# Reading the interface of a helical minibinder

The starting design is a 70-residue minibinder that lays two helices across a mostly helical surface of its target, a homeodomain-like domain-containing protein. All structures and outcomes here are computed, so even a believable binding effect remains a prediction.

Target: MSKEPINVLLDIHTKLSSFPVLFREKVCEECNWSTPTFYRKMRGKDKPNPKEKGKITPALSNAEKQKIIEIMEEVYASGGEYMEKYRKVSAK

Starting design: SSTSTVIAKLIKELRKDRSKFEELVDKFRKSLKNDDDSDTTNELLAKVIDFFMEVWRKFKEIVRKALKDS

Folding the sequences together gives this model.
């Protein structure tokens, strides 16, 4: 079979698996969370405020939500740039 | 080459998905700016996260299928 080396496609598969991990790692770094805290926060729901009846204690602050979105945008852009590098190499 | 074809497909799909990703992010940011209730804002955030995670899963499947078809 005169196909491209299988290791290139395997490299791409491995790299694609890395972007969700990179997202998690960047969120943990920026928010100062442990990995278990990341999963708890992502699954968490808003709770009634035990000190102020009728109020809600948010699972994520608005600042945390905005940070998550900013990091997601950064990782998405990095994925596109990375794939463009592979296009340039393979087009030779 | 089949590798070049796979890479071109991934880049095409990434560009196509980018518009939808930006749309979802914009809806989320508008919801925060408008001070919508937390249920609305949380639902929009979940949609953005789900879409983001699905992008990488979809792309891995494209590559996996290409590896299998060799």
């Amino acid at each position: 079979m005169s196909k491209e080396p299988i290791n290139v496609l395997l490299d791409i598969h491995t790299k694609l698996s890395s972007f969700p991990v990179l997202f998690r790692e960047k969120v943990c770094e920026e928010c100062n969370w442990s990995t278990p805290t990341f999963y708890r926060k992502m699954r968490g729901k808003d709770k009634p405020n035990p000190k102020e009846k009728g109020k809600i204690t948010p699972a994520l602050s608005n600042a945390e939500k905005q940070k998550i979105i900013e990091i997601m945008e950064e990782v998405y852009a990095s994925g596109g740039e990375y794939m463009e590098k592979y296009r340039k190499v393979s087009a030779k | 080459s089949s590798t070049s074809t796979v890479i071109a497909k991934l880049i095409k799909e990434l560009r196509k998905d980018r518009s939808k990703f930006e749309e979802l992010v914009d809806k989320f940011r508008k919801s925060l700016k408008n001070d919508d209730d937390s249920d609305t804002t949380n639902e929009l955030l979940a949609k953005v996260i789900d879409f983001f995670m699905e992008v990488w899963r979809k792309f891995k499947e494209i590559v996996r299928k290409a590896l299998k078809d060799s």

The binder's helices cover a largely nonpolar strip running from the target's Leu9 past Phe23 and Tyr76 to Ile69. Every substitution below is in the binder, and each mutant is compared with the running best, initially the starting design.

## Along the two helices

What does Phe21Met/Leu32Asn do? Phe21 rests against the target's Met72, Glu73 and Tyr76, and Leu32 against its Asn62 and Gln66. The pair is predicted to be neutral and is not kept. Met21 retains target Met72 and Tyr76, while Asn32 only grazes target Asn62, suggesting that the lost contacts matter little.

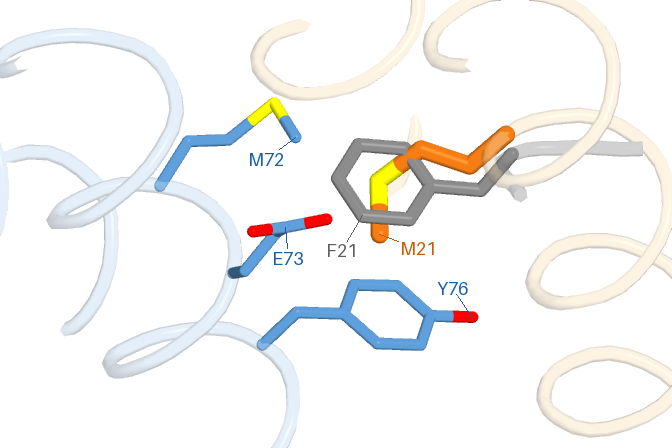
Phe21Met beside target Met72, Glu73 and Tyr76, with the old side chain gray, the new one orange and target residues blue. Only one of the repeated predictions is pictured each time, with dashes for its possible hydrogen bonds; a bond that most other predictions lack is treated as absent in the text.

How does Ser1Ala/Leu32Ile fare? Ser1 makes no lasting contact, and Leu32 meets the target's Asn62 and Gln66. Predicted binding is about the same, so the starting design stays. Ala1 is also free, and isoleucine, similar in size and character to leucine, keeps both partners.

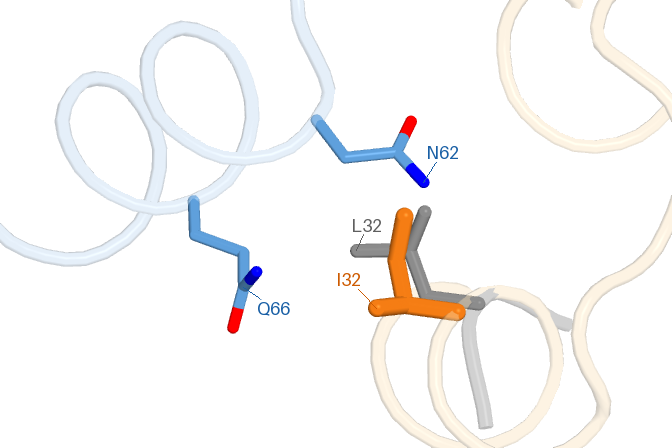
Leu32Ile with target Asn62 and Gln66.

What follows from Leu45Tyr/Phe52Trp? Leu45 lies against the target's Lys65 and Ile69, and Phe52 among its Phe23, Met72, Val75 and Tyr76. The mutant ranks worse and is dropped. Both new rings keep those partners, and Tyr45 adds target Leu60, but binder residues 14 and 18 lose backbone hydrogen bonds to target Tyr76. The added bulk may disturb the neighboring helix.

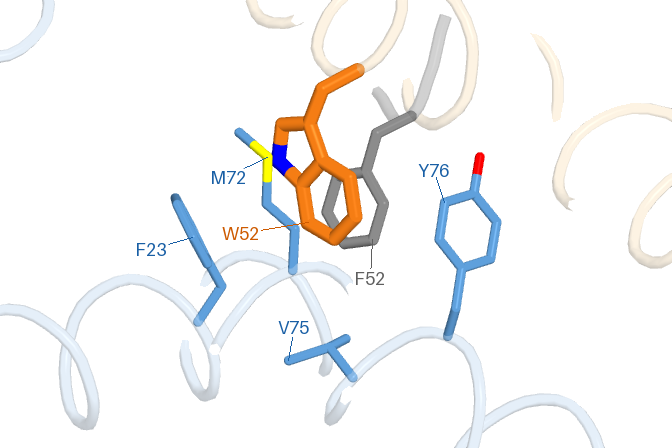
Phe52Trp among target Phe23, Met72, Val75 and Tyr76.

What about Ser2Asp/Val55Met? Ser2 sits clear of the target, while Val55 touches its Tyr76. The change is predicted to be harmless but is not adopted. Asp2 stays clear and Met55 keeps the contact, although binder Trp56 loses its own with that tyrosine.

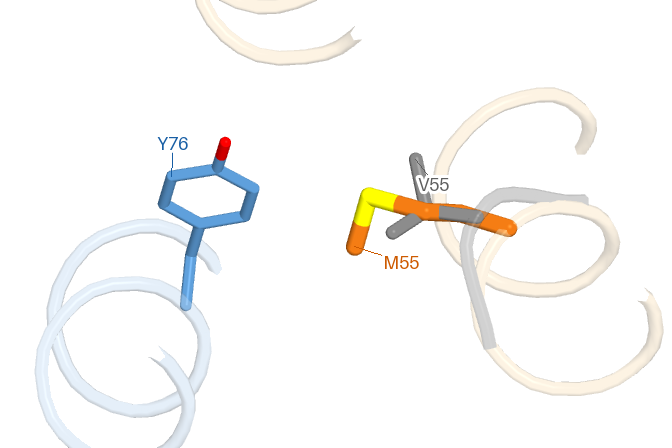
Val55Met beside target Tyr76.

How does the interface take Phe52Tyr/Met53Arg? Both original residues touch the target's Phe23, and Phe52 also meets its Met72, Val75 and Tyr76. The modelled interface deteriorates, and neither substitution is kept. Tyr52 loses target Tyr76, and Arg53 leaves target Phe23, merely brushing Met42. A hydroxyl and a charge probably suit this nonpolar patch poorly.

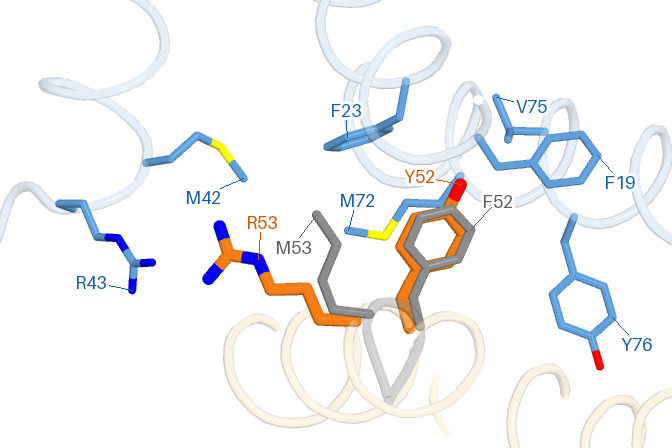
Phe52Tyr/Met53Arg amid target Phe19, Phe23, Met42, Arg43, Met72, Val75 and Tyr76.

## The ends of the interface

What happens with Ser4Lys/Asn42Phe? Ser4 skims the target's Ser90, and Asn42 hydrogen-bonds to its Asp46 and Lys65. Predicted binding is weaker, so the pair is discarded. The binder settles differently, with Lys4 against target Ala91 and Phe42 against target Lys45. A phenyl ring cannot make asparagine's hydrogen bonds, a plausible cause.

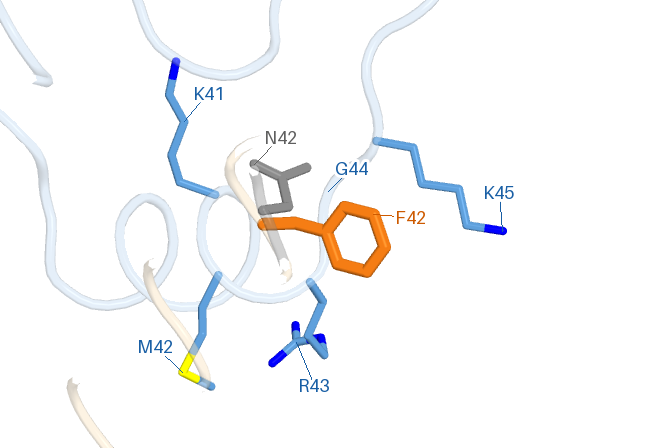
Asn42Phe near target Lys41, Met42, Arg43, Gly44 and Lys45, with the old binder overlaid on the new pose.

What comes of Asp39Glu/Ser70Gln? Neither original residue contacts the target consistently. The pair is predicted to be beneficial and becomes the running best. Gln70 hydrogen-bonds to target Asn7, and Glu39 just reaches target Asp46. The longer amide's new bond is a possible reason, though neither substitution is tested alone.

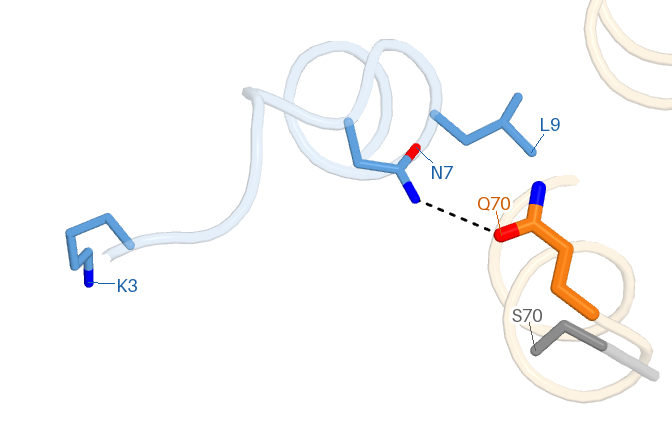
Ser70Gln near target Lys3, Asn7 and Leu9.

What is the effect of Ile11Met/Lys60Tyr? Ile11 touches the target's Met83 and Arg87, while Lys60 lies along its His13, Leu16 and Ser17, hydrogen-bonding to the serine. This mutant ranks worse and is set aside. Met11 loses target Arg87, and Tyr60 loses target Leu16 and the hydrogen bond. Lysine's flexible stem and polar tip may fit this mixed surface better than a ring.

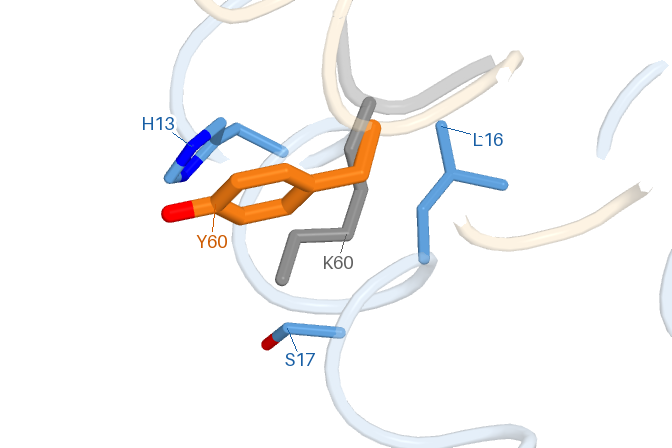
Lys60Tyr with target His13, Leu16 and Ser17.

Where does Leu32Ala/Asn42Asp lead? Leu32 meets the target's Asn62 and Gln66, and Asn42 bonds to its Asp46 and Lys65. Predicted binding is much weaker, and the running best stands. Neither new residue holds a contact, and binder Ser38 loses its bond to target Asp46. Since position 32 tolerated asparagine, suspicion falls on Asp42, which lacks an amide donor and may repel that aspartate.

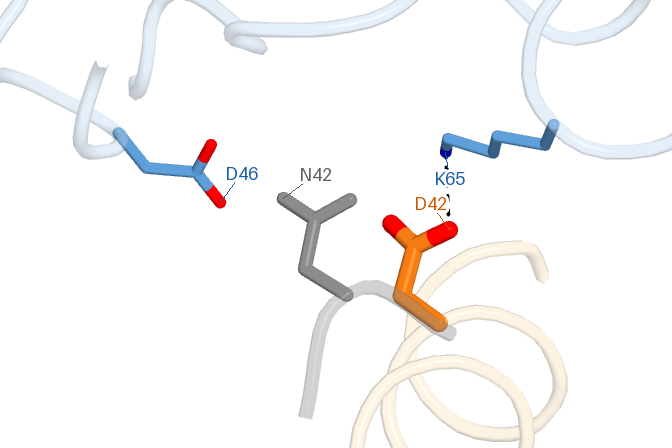
Asn42Asp with target Asp46 and Lys65.

And Asn42Ser/Leu45Phe? Both original residues engage the target's Lys65, with Asn42 also bonding to its Asp46 and Leu45 touching its Ile69. The modelled interface deteriorates sharply, so the mutant is dropped. Ser42 bonds to target Asp46 and the Gly44 backbone, while Phe45 moves among target Trp33, Phe38, Lys41, Met42, Leu60 and Ile68. Both abandon target Lys65, and the new contacts apparently cannot compensate.

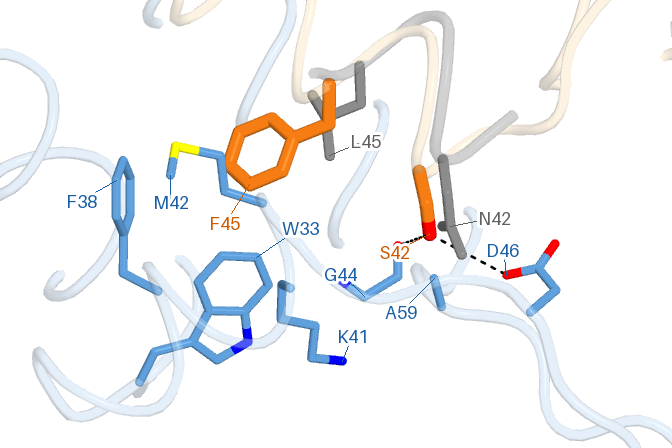
Asn42Ser/Leu45Phe near target Trp33, Phe38, Lys41, Met42, Gly44, Asp46 and Ala59, with the old binder overlaid on the new pose.

## Around the target's Tyr76

How does Leu14Met/Phe52Leu compare? Leu14 touches the target's Tyr76, Gly80 and Met83, its backbone bonding to the tyrosine, and Phe52 sits among target Phe23, Met72, Val75 and Tyr76. The pair is predicted to be deleterious and is not kept. Met14 retains the bond but no longer nestles against the tyrosine. Leu52 loses target Phe23 and Val75, probably underfilling the site.

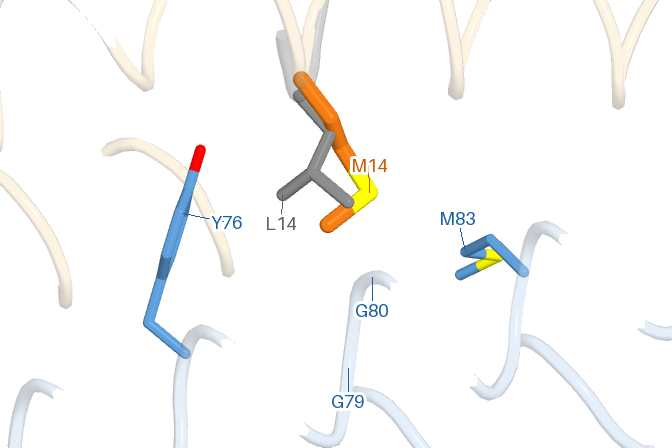
Leu14Met with target Tyr76, Gly79, Gly80 and Met83.

What does Leu14His/Met53Tyr bring? Leu14 lies against the target's Tyr76, Gly80 and Met83, and Met53 against its Phe23. The modelled interface improves, making this the running best. His14 keeps leucine's contacts and adds hydrogen bonds to the backbone of target Tyr76 and Gly80, while Tyr53 covers target Pro20 as well as Phe23. Glycine leaves backbone accessible to a polar ring, and proline pairs well with aromatics, so either substitution could contribute.

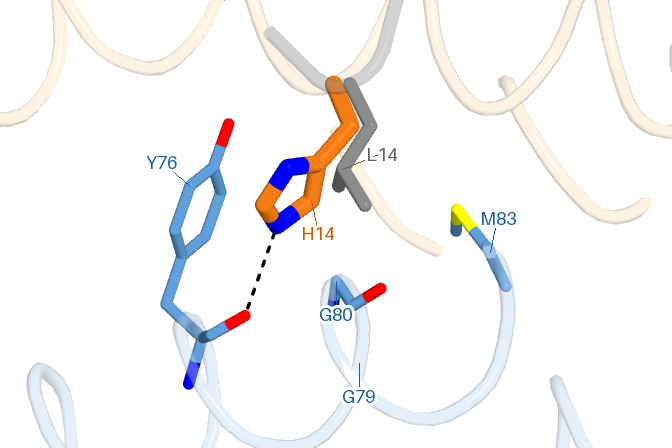
Leu14His with target Tyr76, Gly79, Gly80 and Met83.

What results from Arg18Tyr/Phe52Met? Arg18 leans on the target's Tyr76 and bonds to it through the backbone, while Phe52 now touches target Phe23, Met72 and Val75. The mutant ranks worse and is discarded. Tyr18 preserves arginine's contacts, but Met52 trades target Phe23 and Val75 for Tyr76. As with leucine, the missing ring is the likelier cause.

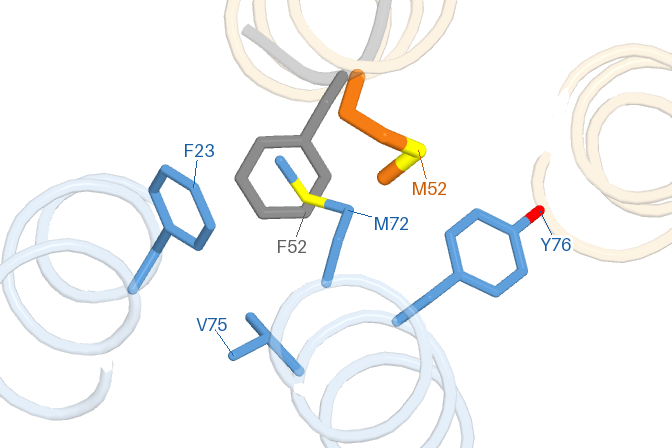
Phe52Met among target Phe23, Met72, Val75 and Tyr76.

## Flanking surfaces

How does Phe59Leu/Ala66Lys perform? Phe59 touches the target's Leu16 and Met83, and Ala66 grazes its Leu9. The pair is predicted to be neutral and is not carried forward. Leu59 keeps both partners, so a ring seems unnecessary there. Lys66 rests on target Leu9 without evident benefit.

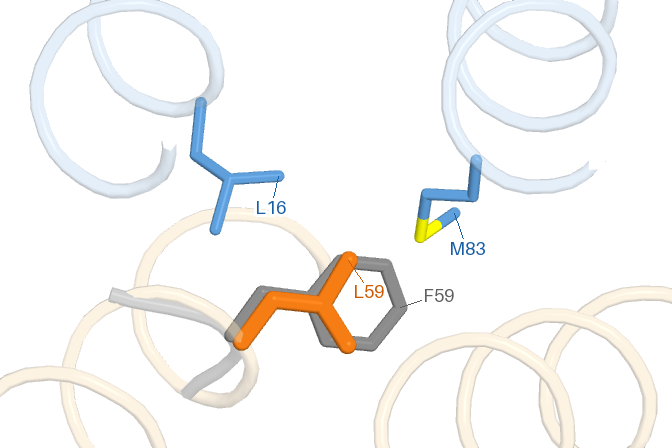
Phe59Leu with target Leu16 and Met83.

What about Arg18Lys/Phe21Leu? Both original residues contact the target's Tyr76, and Phe21 also meets its Met72 and Glu73. The ranking is essentially unchanged, as is the running best. Lys18 keeps the backbone bond, which needs no particular side chain. Leu21, like methionine earlier, holds target Met72 and Tyr76 without Glu73.

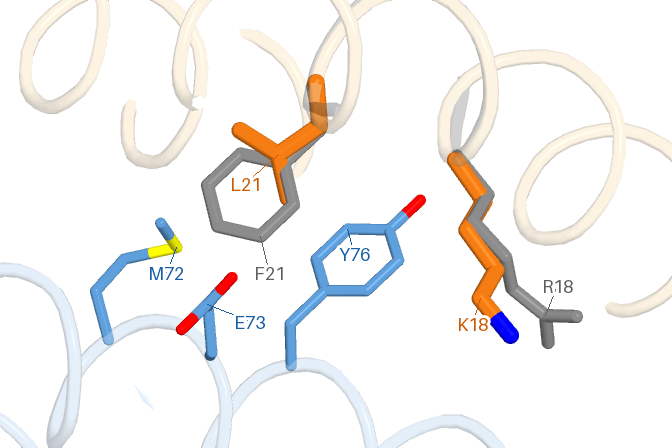
Arg18Lys/Phe21Leu with target Met72, Glu73 and Tyr76.

What does Thr3Phe/Asn42His do? Thr3 touches the target's Val8, and Asn42 bonds to its Asp46 and Lys65. The pair is predicted to be very harmful and is rejected. Phe3 spreads over target Val8, Leu9, Ile12, Tyr86 and Ser90, but His42 loses both bonds and only brushes target Lys45. Every replacement of Asn42 gives up the Lys65 bond, a likely shared cause, though crowding by Phe3 cannot be excluded.

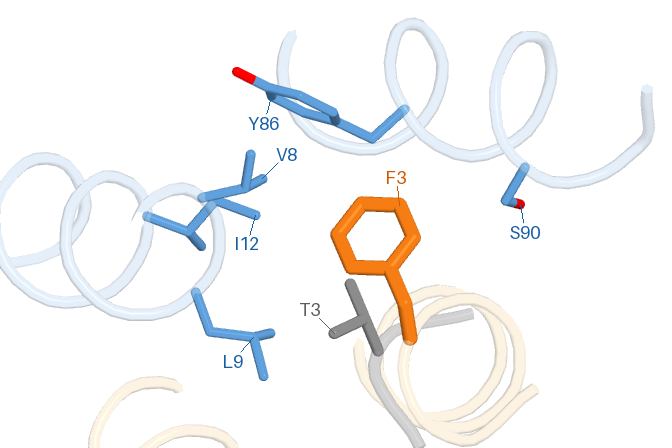
Thr3Phe among target Val8, Leu9, Ile12, Tyr86 and Ser90.

## What the target wants

The best design carries Leu14His/Asp39Glu/Met53Tyr/Ser70Gln. It ranks better than the start, and its interface is predicted with confidence.

Final design: SSTSTVIAKLIKEHRKDRSKFEELVDKFRKSLKNDDDSETTNELLAKVIDFFYEVWRKFKEIVRKALKDQ

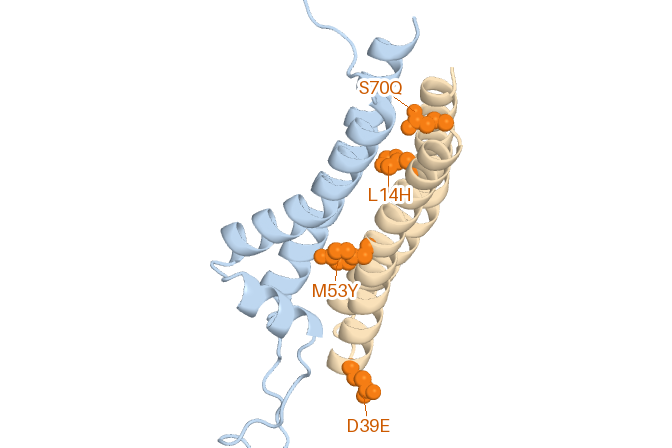
The final complex, with the target pale blue, the binder pale orange and side chains that differ from the start as orange spheres.

Substitutions came in pairs, so preferences at single positions are inferences. The predictions favor asparagine at binder position 42, bridging target Asp46 and Lys65, and phenylalanine at 52, against target Phe23, Met72 and Val75. They also favor His14 bonding to the target's backbone, together with Tyr53 over its Pro20 and Phe23. Leu45, Ile11 and Lys60 appear worth keeping, while Trp56, never varied, covers target Leu16, Phe19, Pro20 and Tyr76. The Glu39 and Gln70 pair is predicted to help, although the bond to target Asn7 is not evident in the final model.

Binder positions 21, 55 and 59 tolerate the other nonpolar side chains tried. The predictions argue against replacing Asn42 or Phe52, placing a ring at 45 or putting a positive charge at 53. Extra contacts offer no assurance when they come at the expense of existing hydrogen bonds.